Q: What surface of the target does this binder cover?

A: Mainly an arginine-rich helical face and the strand beside it, on immunity protein 8 of a Deinococcus polymorphic toxin system. The binder is an antibody Fv.

Q: Here is the target sequence: MIAELKLISLADHSSFESFVPEYPLDFGVDLRLYIGEVGGDASDSFSLTVCSPDWLRRECASQGFVWRWDLLIVEEFNRVEIVQVLQRMVSRCVGETWDIVVAQLARRMQWEFDTYA

And here is the starting Fv: VH: EVQLVESGGGLVQPGGSLRLSCAASGFTFGKYEMNWVRQAPGKGLEWVGEIESKSFDYTTHYAESVKGRFTISRDDSKNSLYLQMNSLKTEDTAVYYCARYHPLSSPKLTEEEYEMPWGQGTTVTVSS VL: DIVMTQTPLSLSVTPGQPASISCKSSQSLVFLNIDNNLNWVLQKPGQSPQRLIYEVSKRESGVPDRFSGSGSGTDFTLKISRVEAEDVGVYYCMQTLYFLTFGQGTKLEIK

Predicted complex (target, then binder):
Amino acid sequence: MIAELKLISLADHSSFESFVPEYPLDFGVDLRLYIGEVGGDASDSFSLTVCSPDWLRRECASQGFVWRWDLLIVEEFNRVEIVQVLQRMVSRCVGETWDIVVAQLARRMQWEFDTYA
Amino acid sequence: EVQLVESGGGLVQPGGSLRLSCAASGFTFGKYEMNWVRQAPGKGLEWVGEIESKSFDYTTHYAESVKGRFTISRDDSKNSLYLQMNSLKTEDTAVYYCARYHPLSSPKLTEEEYEMPWGQGTTVTVSS
Amino acid sequence: DIVMTQTPLSLSVTPGQPASISCKSSQSLVFLNIDNNLNWVLQKPGQSPQRLIYEVSKRESGVPDRFSGSGSGTDFTLKISRVEAEDVGVYYCMQTLYFLTFGQGTKLEIK
């Protein structure tokens, strides 16, 4: 089976398609990804943060460090580029079972059923 | 200029092995997905497989016809792409091309960075 | 796997006349309102393949403006407004949504 990105929303379930950051070079946005099998209707939700280096710098300055696996760092906000990166990463997750596919996805994002993460 | 040069083709018996190389120059090799595409005599283009950049964990994917027999690898420090072919069959007889593919559409990239260069090809003949 | 089906498989054209090649994919190539996964590749006689069109309709550097791509979803077209002798070769559509898949090729000849 191959993973397919079915839908992207903001963490608050609002539309990513209409989202525009105040500063395209200085932003952080929490996304929710709905991912399932190619050809299926079901999906699980996954989350990650997409951010710019300036946003990350402020987070680092505030806490002294940033230690996360669920970050996509882009120079500038561009919705098409972000969707393409996410779709490409997701579509390269393949396996005989959903659990094998999820294990690959979970290297880059947080799975909704990951109670320990 | 961007260049891709395949080498390592030749005549081999069924069941044999060959390793193809693709030497890249004139661009930042590590930014790109690399693909192997083959063309049997008198036939169309057939995708063989891909290897992703480091940003996508160097993941590899293969056409069903070669899965388990072929292995794609890369060495970004040498600007080189490789295809290890094992358990070769007569139906693997083809010209093998390497091709560069840009993983993202971005207005920040030049037209040249979006280009999809192909090498000249190297011929593999599998015959008893 | 996404199957790409080209028609016609062979085309004979008088110089100066238009040519049109159709490509149909087994599934939509539009993904989350992004329509950039269809390309056209030309292989001239005795040469390596080269991409002509990317993102459905964008010409590669150095490709004459007599070549145009169009379409969306599952149906795509390559048009040559006035065929020249140098345009002979085999034209392939190529999808990039899920790996790479080529159509069967369309051989263009001058009659």
């Amino acid at each position: 089976m191959i993973a397919e990105l079915k839908l992207i929303s903001l963490a608050d379930h609002s539309s990513f398609e209409s989202f525009v950051p105040e500063y395209p070079l200085d932003f952080g946005v929490d996304l929710r990804l709905y991912i399932g099998e190619v050809g299926g209707d079901a999906s699980d939700s996954f989350s990650l943060t997409v951010c710019s280096p300036d946003w990350l710098r402020r987070e680092c300055a505030s806490q002294g460090f940033v230690w996360r696996w669920d970050l996509l760092i882009v120079e500038e906000f561009n919705r098409v580029e972000i969707v393409q990166v996410l779709q490409r990463m997701v579509s390269r997750c393949v396996g005989e079972t959903w659990d094998i596919v999820v294990a690959q996805l979970a290297r880059r994002m947080q799975w909704e059923f990951d109670t320990y993460a | 200029e961007v260049q891709l040069v395949e080498s390592g083709g030749g005549l081999v018996q069924p069941g044999g092995s060959l390793r193809l190389s693709c030497a890249a120059s004139g661009f930042t090799f590590g930014k790109y997905e690399m693909n192997w595409v083959r063309q049997a005599p008198g036939k169309g283009l057939e995708w063989v497989g891909e290897i992703e950049s480091k940003s996508f964990d160097y993941t590899t994917h293969y056409a069903e016809s070669v899965k388990g027999r072929f292995t794609i690898s890369r060495d970004d420090s040498k600007n080189s792409l490789y295809l290890q072919m094992n358990s070769l069959k007569t139906e693997d007889t083809a010209v093998y091309y390497c091709a560069r593919y840009h993983p993202l559409s971005s207005p920040k990239l030049t037209e040249e960075e979006y280009e999809m260069p192909w090498g000249q090809g190297t011929t593999v003949t599998v015959s008893s | 796997d996404i199957v790409m089906t080209q028609t016609p498989l062979s085309l004979s054209v008088t110089p100066g006349q238009p040519a049109s090649i159709s490509c149909k994919s087994s599934q939509s190539l539009v993904f989350l309102n992004i329509d950039n996964n269809l390309n056209w590749v030309l292989q001239k006689p005795g040469q390596s393949p080269q991409r002509l069109i990317y993102e459905v309709s964008k010409r590669e550097s150095g490709v004459p403006d007599r070549f145009s791509g169009s379409g969306s979803g599952t149906d795509f077209t390559l048009k040559i407004s006035r065929v020249e002798a140098e345009d002979v070769g085999v034209y392939y559509c190529m999808q990039t949504l899920y790996f790479l898949t080529f159509g069967q090729g369309t051989k263009l000849e001058i009659k």

How do they meet?

A: VH surrounds target Arg88 and Arg92 with acidic and aromatic side chains, while VL covers a hydrophobic patch around target Leu5 and Val83. All structures and outcomes here are computed, and none of these binders has been made or assayed.

Numbering is sequential along each chain, not by an antibody scheme. Binder residues carry VH or VL; all others are the target's. Each trial starts from the baseline, the best design so far.

Q: What does VL p.Asn36Ser do?

A: The asparagine, in CDR-L1, only grazes Gln84. The swap scores level with the baseline and is not kept. Serine hydrogen-bonds to Gln84, apparently to little effect.

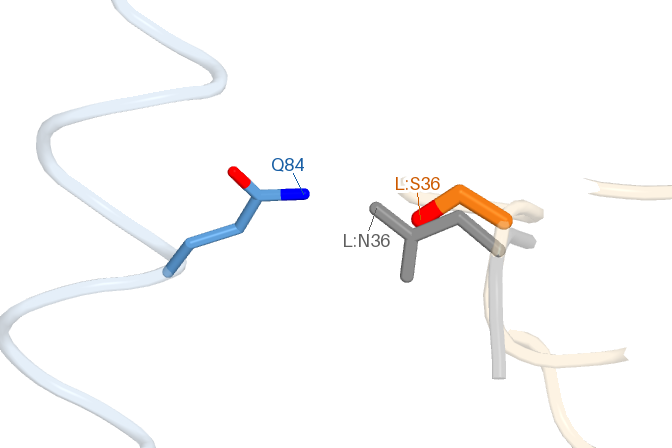
VL p.Asn36Ser beside Gln84, with the old side chain gray, the new one orange and target residues blue. In every panel, a dashed line is a polar contact in that particular model; the description keeps to bonds found in a majority of the models.

Q: What about VH p.Asp57Tyr with VH p.Tyr101Trp?

A: The CDR-H2 aspartate forms salt bridges with Arg107 and Arg108, and the CDR-H3 tyrosine rests against Arg88. The pair is predicted to weaken binding and is dropped. No reliable bound structure emerges; lost charge pairing or added bulk could be responsible.

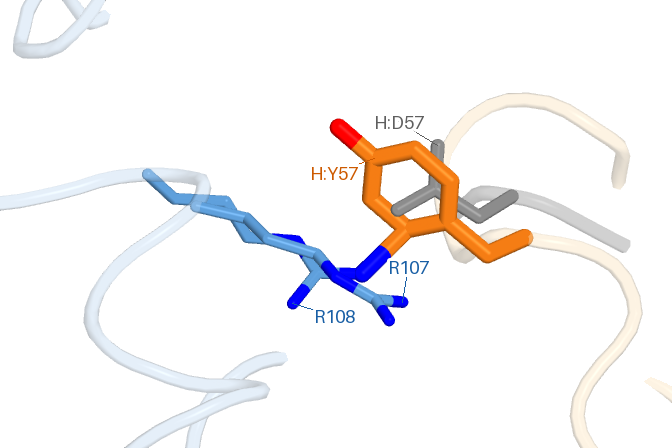
VH p.Asp57Tyr with target Arg107 and Arg108.

Q: And VH p.Ser105Ala with VL p.Phe99Ile?

A: The CDR-H3 serine's backbone hydrogen-bonds to Gln84, and the CDR-L3 phenylalanine lies against Arg92. Predicted binding hardly changes, so the baseline stays. Alanine keeps the backbone bond, which needs no hydroxyl. Isoleucine makes no lasting contact and VH Ser106 loses its bond to Glu81, suggesting that these contacts are dispensable.

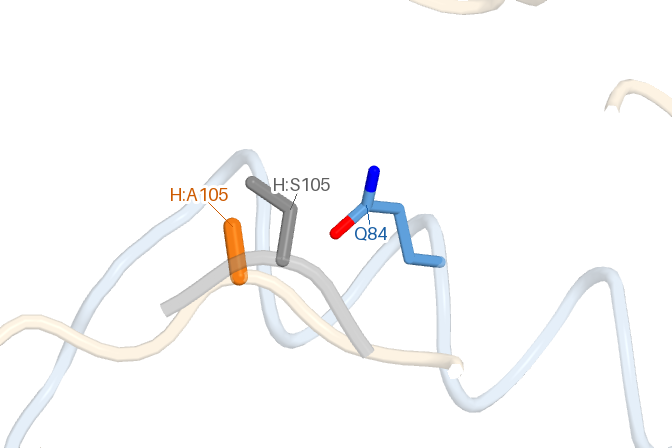
VH p.Ser105Ala with target Gln84.

Q: How do VH p.Ser55Glu and VL p.Tyr98Asn fare?

A: The CDR-H2 serine's backbone bonds to Arg108, while the CDR-L3 tyrosine hydrogen-bonds to Glu4 and touches Ser91. The pair scores alongside the baseline and is set aside. Glutamate merely brushes Arg108, asparagine finds no stable partner, and VL Leu97 loses its backbone bond to Gln87. The contacts don't explain why this costs so little.

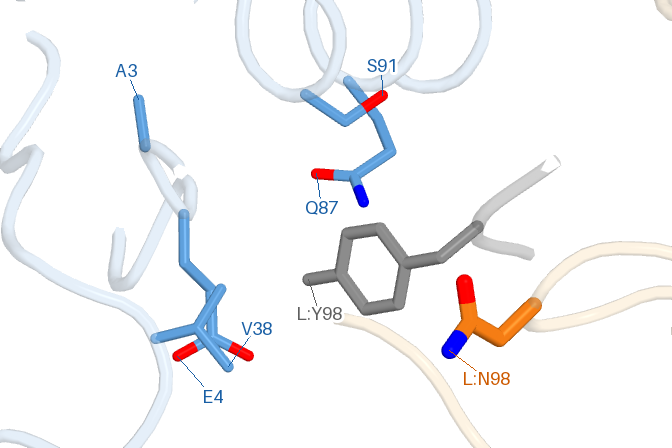
VL p.Tyr98Asn near target Glu4, Gln87 and Ser91.

Q: What if VL p.Tyr98Asn comes with VH p.Ser106Arg instead?

A: The tyrosine again starts against Glu4 and Ser91, and this CDR-H3 serine hydrogen-bonds to Glu81. Expected affinity is about the same, and neither swap is kept. Arginine forms salt bridges with Glu75 and Glu81, and VH Lys108 meets Glu75. These gains may offset the lost tyrosine contacts, or both may matter little.

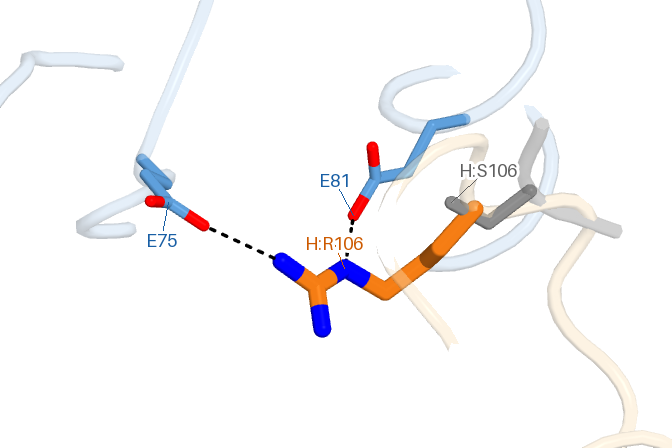
VH p.Ser106Arg with target Glu75 and Glu81.

Q: What happens with VH p.Glu52Gln?

A: This CDR-H2 glutamate forms salt bridges with Arg88 and Arg92. The swap is predicted to strengthen binding and enters the baseline. Glutamine simply lies against Arg92, so contacts alone don't explain the gain. VH Glu33 and VH Glu50 already pair with these arginines, and removing a nearby charge may ease repulsion or the cost of shedding water.

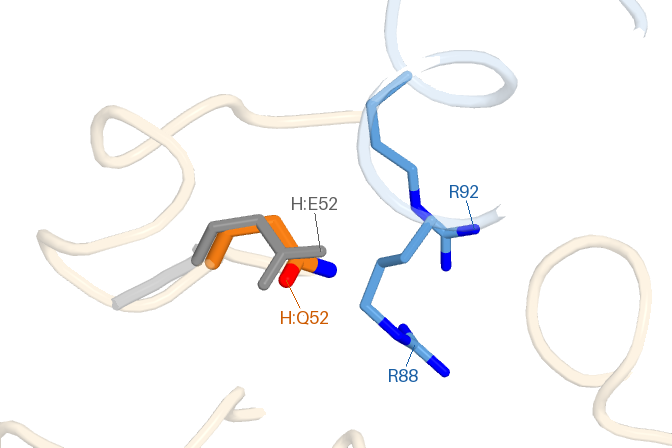
VH p.Glu52Gln with target Arg88 and Arg92.

Q: And VH p.Ser106Arg with VL p.Phe99Arg?

A: The serine bonds to Glu81, and the phenylalanine touches Arg92. The trial is computed to be neutral, leaving the baseline in place. The Fv docks differently, however: VL Arg99 forms a salt bridge with Asp12 and contacts His13, while VH Arg106 skims Lys6 and Asp41. A positive charge facing Arg92 may disfavor the earlier arrangement.

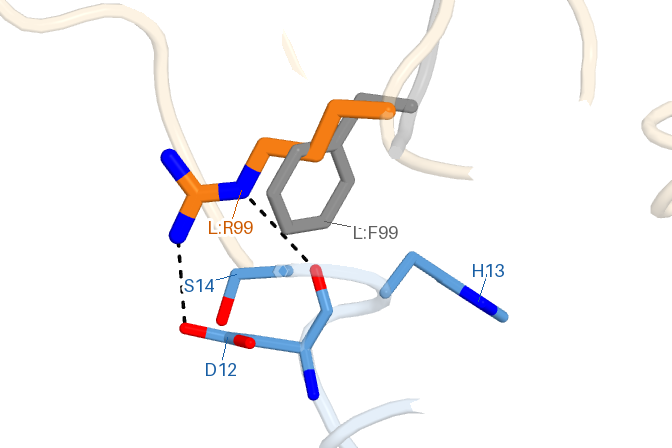
VL p.Phe99Arg near target Asp12, His13 and Ser14, with the old binder overlaid on the new pose.

Q: What does VH p.Ser105Gln do?

A: The serine holds Gln84 through its backbone. Predicted binding is essentially unchanged, and serine stays. Glutamine keeps that bond and adds a side-chain bond to Gln84, which perhaps only replaces bonds to water.

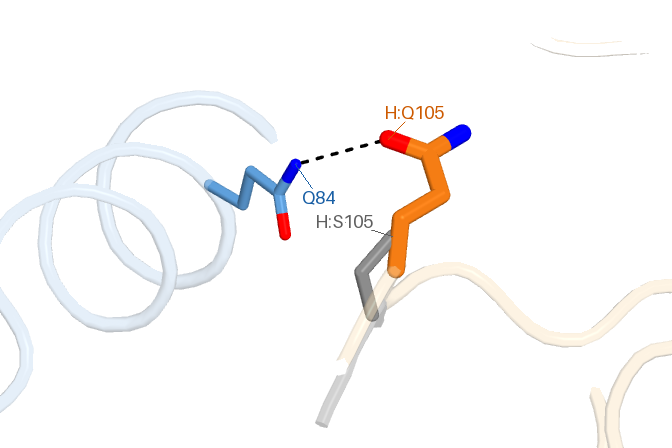
VH p.Ser105Gln with target Gln84.

Q: How about VL p.Asn36Glu?

A: The asparagine has only a glancing contact with Gln84. This swap scores even with the baseline and is not adopted. Like serine, glutamate hydrogen-bonds to Gln84, so a polar link here seems worth little.

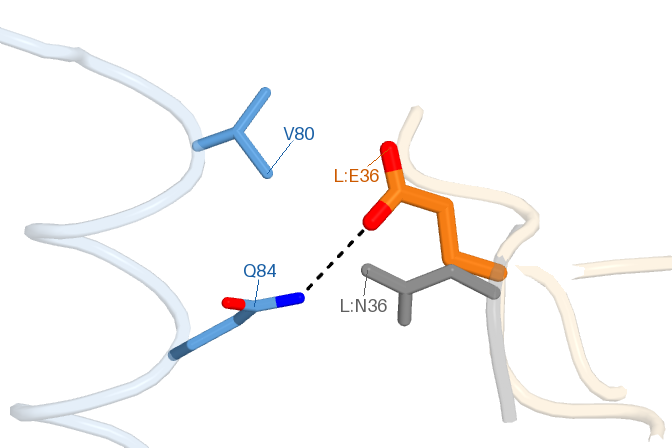
VL p.Asn36Glu with target Val80 and Gln84.

Q: And VH p.Phe56Asp?

A: The CDR-H2 ring sits against Val85, Arg88 and Met89. The swap is expected to reduce affinity greatly and is discarded. The Fv cannot be placed with confidence. A short, charged side chain probably suits this largely nonpolar surface poorly.

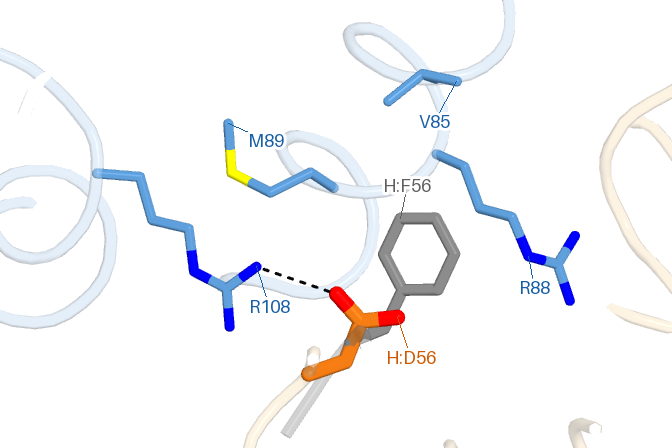
VH p.Phe56Asp among target Val85, Arg88, Met89 and Arg108.

Q: What comes of VL p.Leu32Glu?

A: This CDR-L1 leucine covers Leu5, Ile8 and Val83. The swap is computed to make little difference, so leucine remains. Glutamate lies along Leu7 and Ile8, bonds to the Ile8 backbone and uses its own backbone to reach Arg79, while VH Lys108 pairs with Glu75. These polar links may compensate for lost hydrophobic contact.

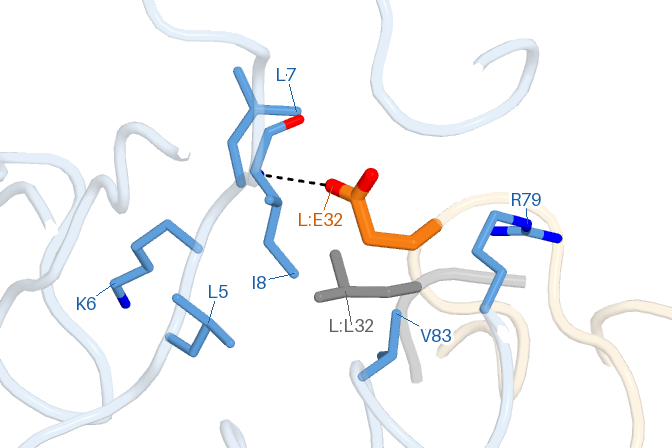
VL p.Leu32Glu among target Leu5, Leu7, Ile8, Arg79 and Val83.

Q: And VL p.Ile34Val?

A: The isoleucine, also in CDR-L1, touches Val80 and Val83. Expected affinity holds steady, as does the baseline. Valine reaches the same residues, so the extra methyl group appears unnecessary.

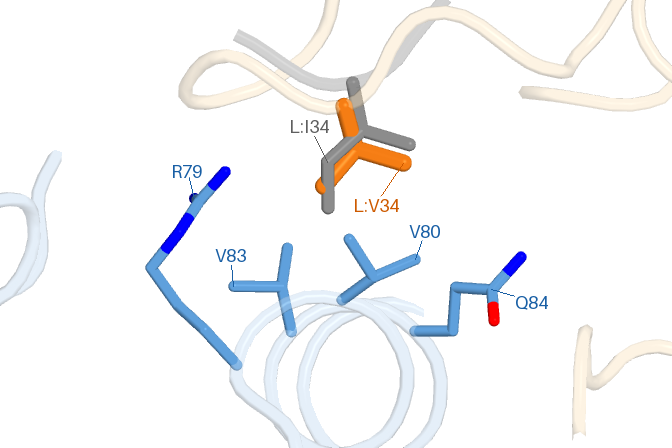
VL p.Ile34Val near target Val80 and Val83.

Q: What about VH p.Glu33Tyr?

A: This CDR-H1 glutamate forms a salt bridge with Arg88. The variant scores far below the baseline and is dropped. With no trustworthy pose, the cause is uncertain, but tyrosine removes a countercharge for Arg88 and may crowd the site.

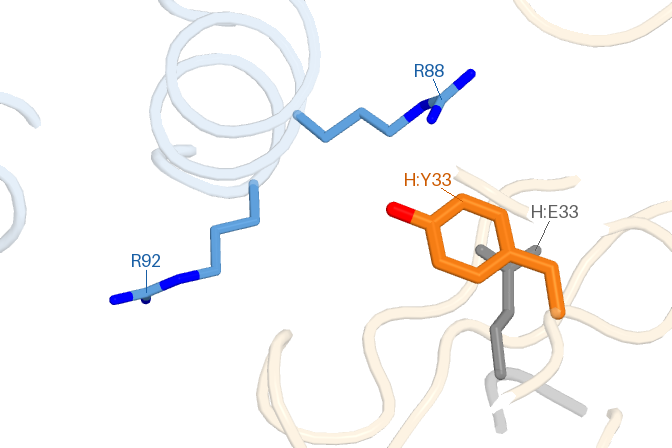
VH p.Glu33Tyr with target Arg88 and Arg92.

Q: How do VH p.Pro103Phe and VL p.Asn36Leu fare?

A: The CDR-H3 proline touches Arg88, and the asparagine grazes Gln84. Together the swaps are computed to be favorable, and both join the baseline. Phenylalanine spreads across Gln84, Val85 and Arg88, while leucine only brushes Val80 and Gln84. VH Leu104 gains contact with Glu81, and both it and VH Phe56 leave Val85. Broader packing by the ring is a plausible cause, though this trial cannot separate the swaps.

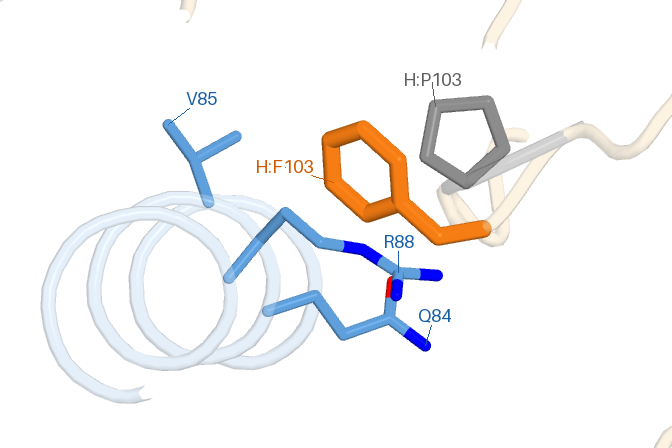
VH p.Pro103Phe with target Gln84, Val85 and Arg88.

Q: And VH p.Phe103Pro with VL p.Asn33Ser?

A: The ring spans Gln84, Val85 and Arg88, and the CDR-L1 asparagine hydrogen-bonds to Glu17. This pair is computed to be unfavorable and is not kept. Proline reaches only Arg88, VH Phe56 and VH Leu104 return to Val85, and VH Lys108 pairs with Glu75. Serine preserves the Glu17 bond, which points to the missing ring as the cause without isolating it.

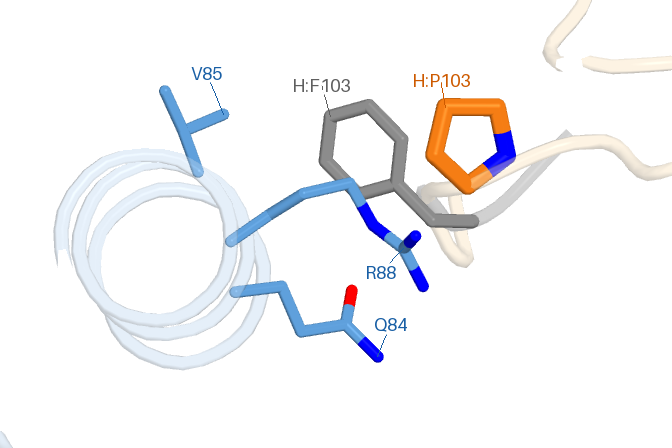
VH p.Phe103Pro with target Gln84, Val85 and Arg88.

Q: What does VL p.Phe31Tyr do?

A: This CDR-L1 ring rests on Leu5, Val83 and Gln87. Predicted binding barely moves, and phenylalanine stays. Tyrosine gains a hydrogen bond to the Leu5 backbone but loses Val83, possibly an even trade.

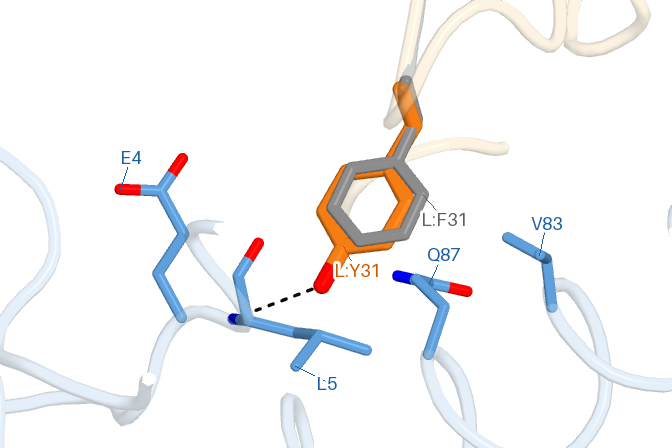
VL p.Phe31Tyr near target Leu5, Val83 and Gln87.

Q: What about VH p.Gln52Thr with VL p.Leu97Gln?

A: The glutamine lies against Arg92, and the CDR-L3 leucine's backbone bonds to Gln87. The pair scores on a par with the baseline, which stands. Threonine scarcely reaches Arg92, the new glutamine skims Gln87 and Arg92, and VH Leu104 regains Val85. Being uncharged may matter more at VH position 52 than close packing.

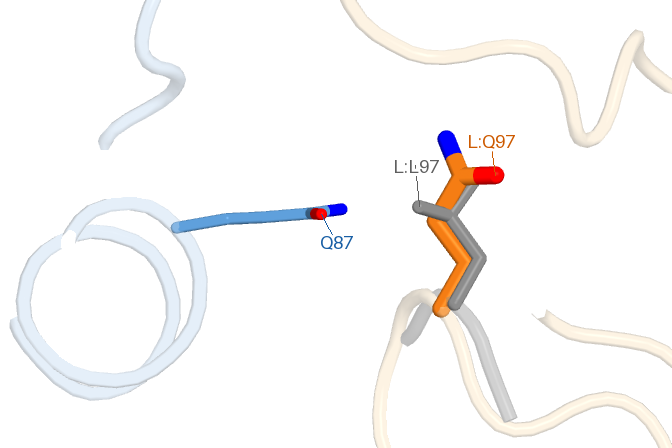
VL p.Leu97Gln with target Gln87.

Q: Which design is best overall?

A: The one carrying VH p.Glu52Gln, VH p.Pro103Phe and VL p.Asn36Leu. It scores far above the start, and its modelled interface is moderately confident.

Its sequence is: VH: EVQLVESGGGLVQPGGSLRLSCAASGFTFGKYEMNWVRQAPGKGLEWVGEIQSKSFDYTTHYAESVKGRFTISRDDSKNSLYLQMNSLKTEDTAVYYCARYHFLSSPKLTEEEYEMPWGQGTTVTVSS VL: DIVMTQTPLSLSVTPGQPASISCKSSQSLVFLNIDLNLNWVLQKPGQSPQRLIYEVSKRESGVPDRFSGSGSGTDFTLKISRVEAEDVGVYYCMQTLYFLTFGQGTKLEIK

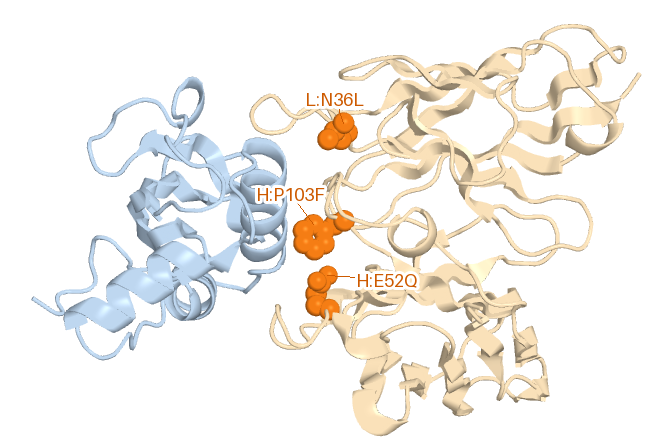
The whole final complex, with the target pale blue, the binder pale orange and side chains that differ from the start as orange spheres.

Q: So what does this target want from a binder?

A: The predictions favor acidic partners for its arginines, within limits: glutamate at VH 33 for Arg88, but a neutral side chain at VH 52. VH Glu50 pairs with Arg92 and VH Asp57 with Arg108, though neither is varied alone.

They also favor aromatic rings on the helix around Val85, Arg88 and Met89, at VH 56 and probably VH 103. VL 31, 32 and 34 cover the neighboring patch with hydrophobic side chains, yet tolerate conservative swaps at VL 31 and 34 and even glutamate at VL 32.

Extra hydrogen bonds to Gln84 bring no predicted gain. The changes most clearly disfavored are putting a small acid in place of VH Phe56 and a bulky neutral ring in place of VH Glu33.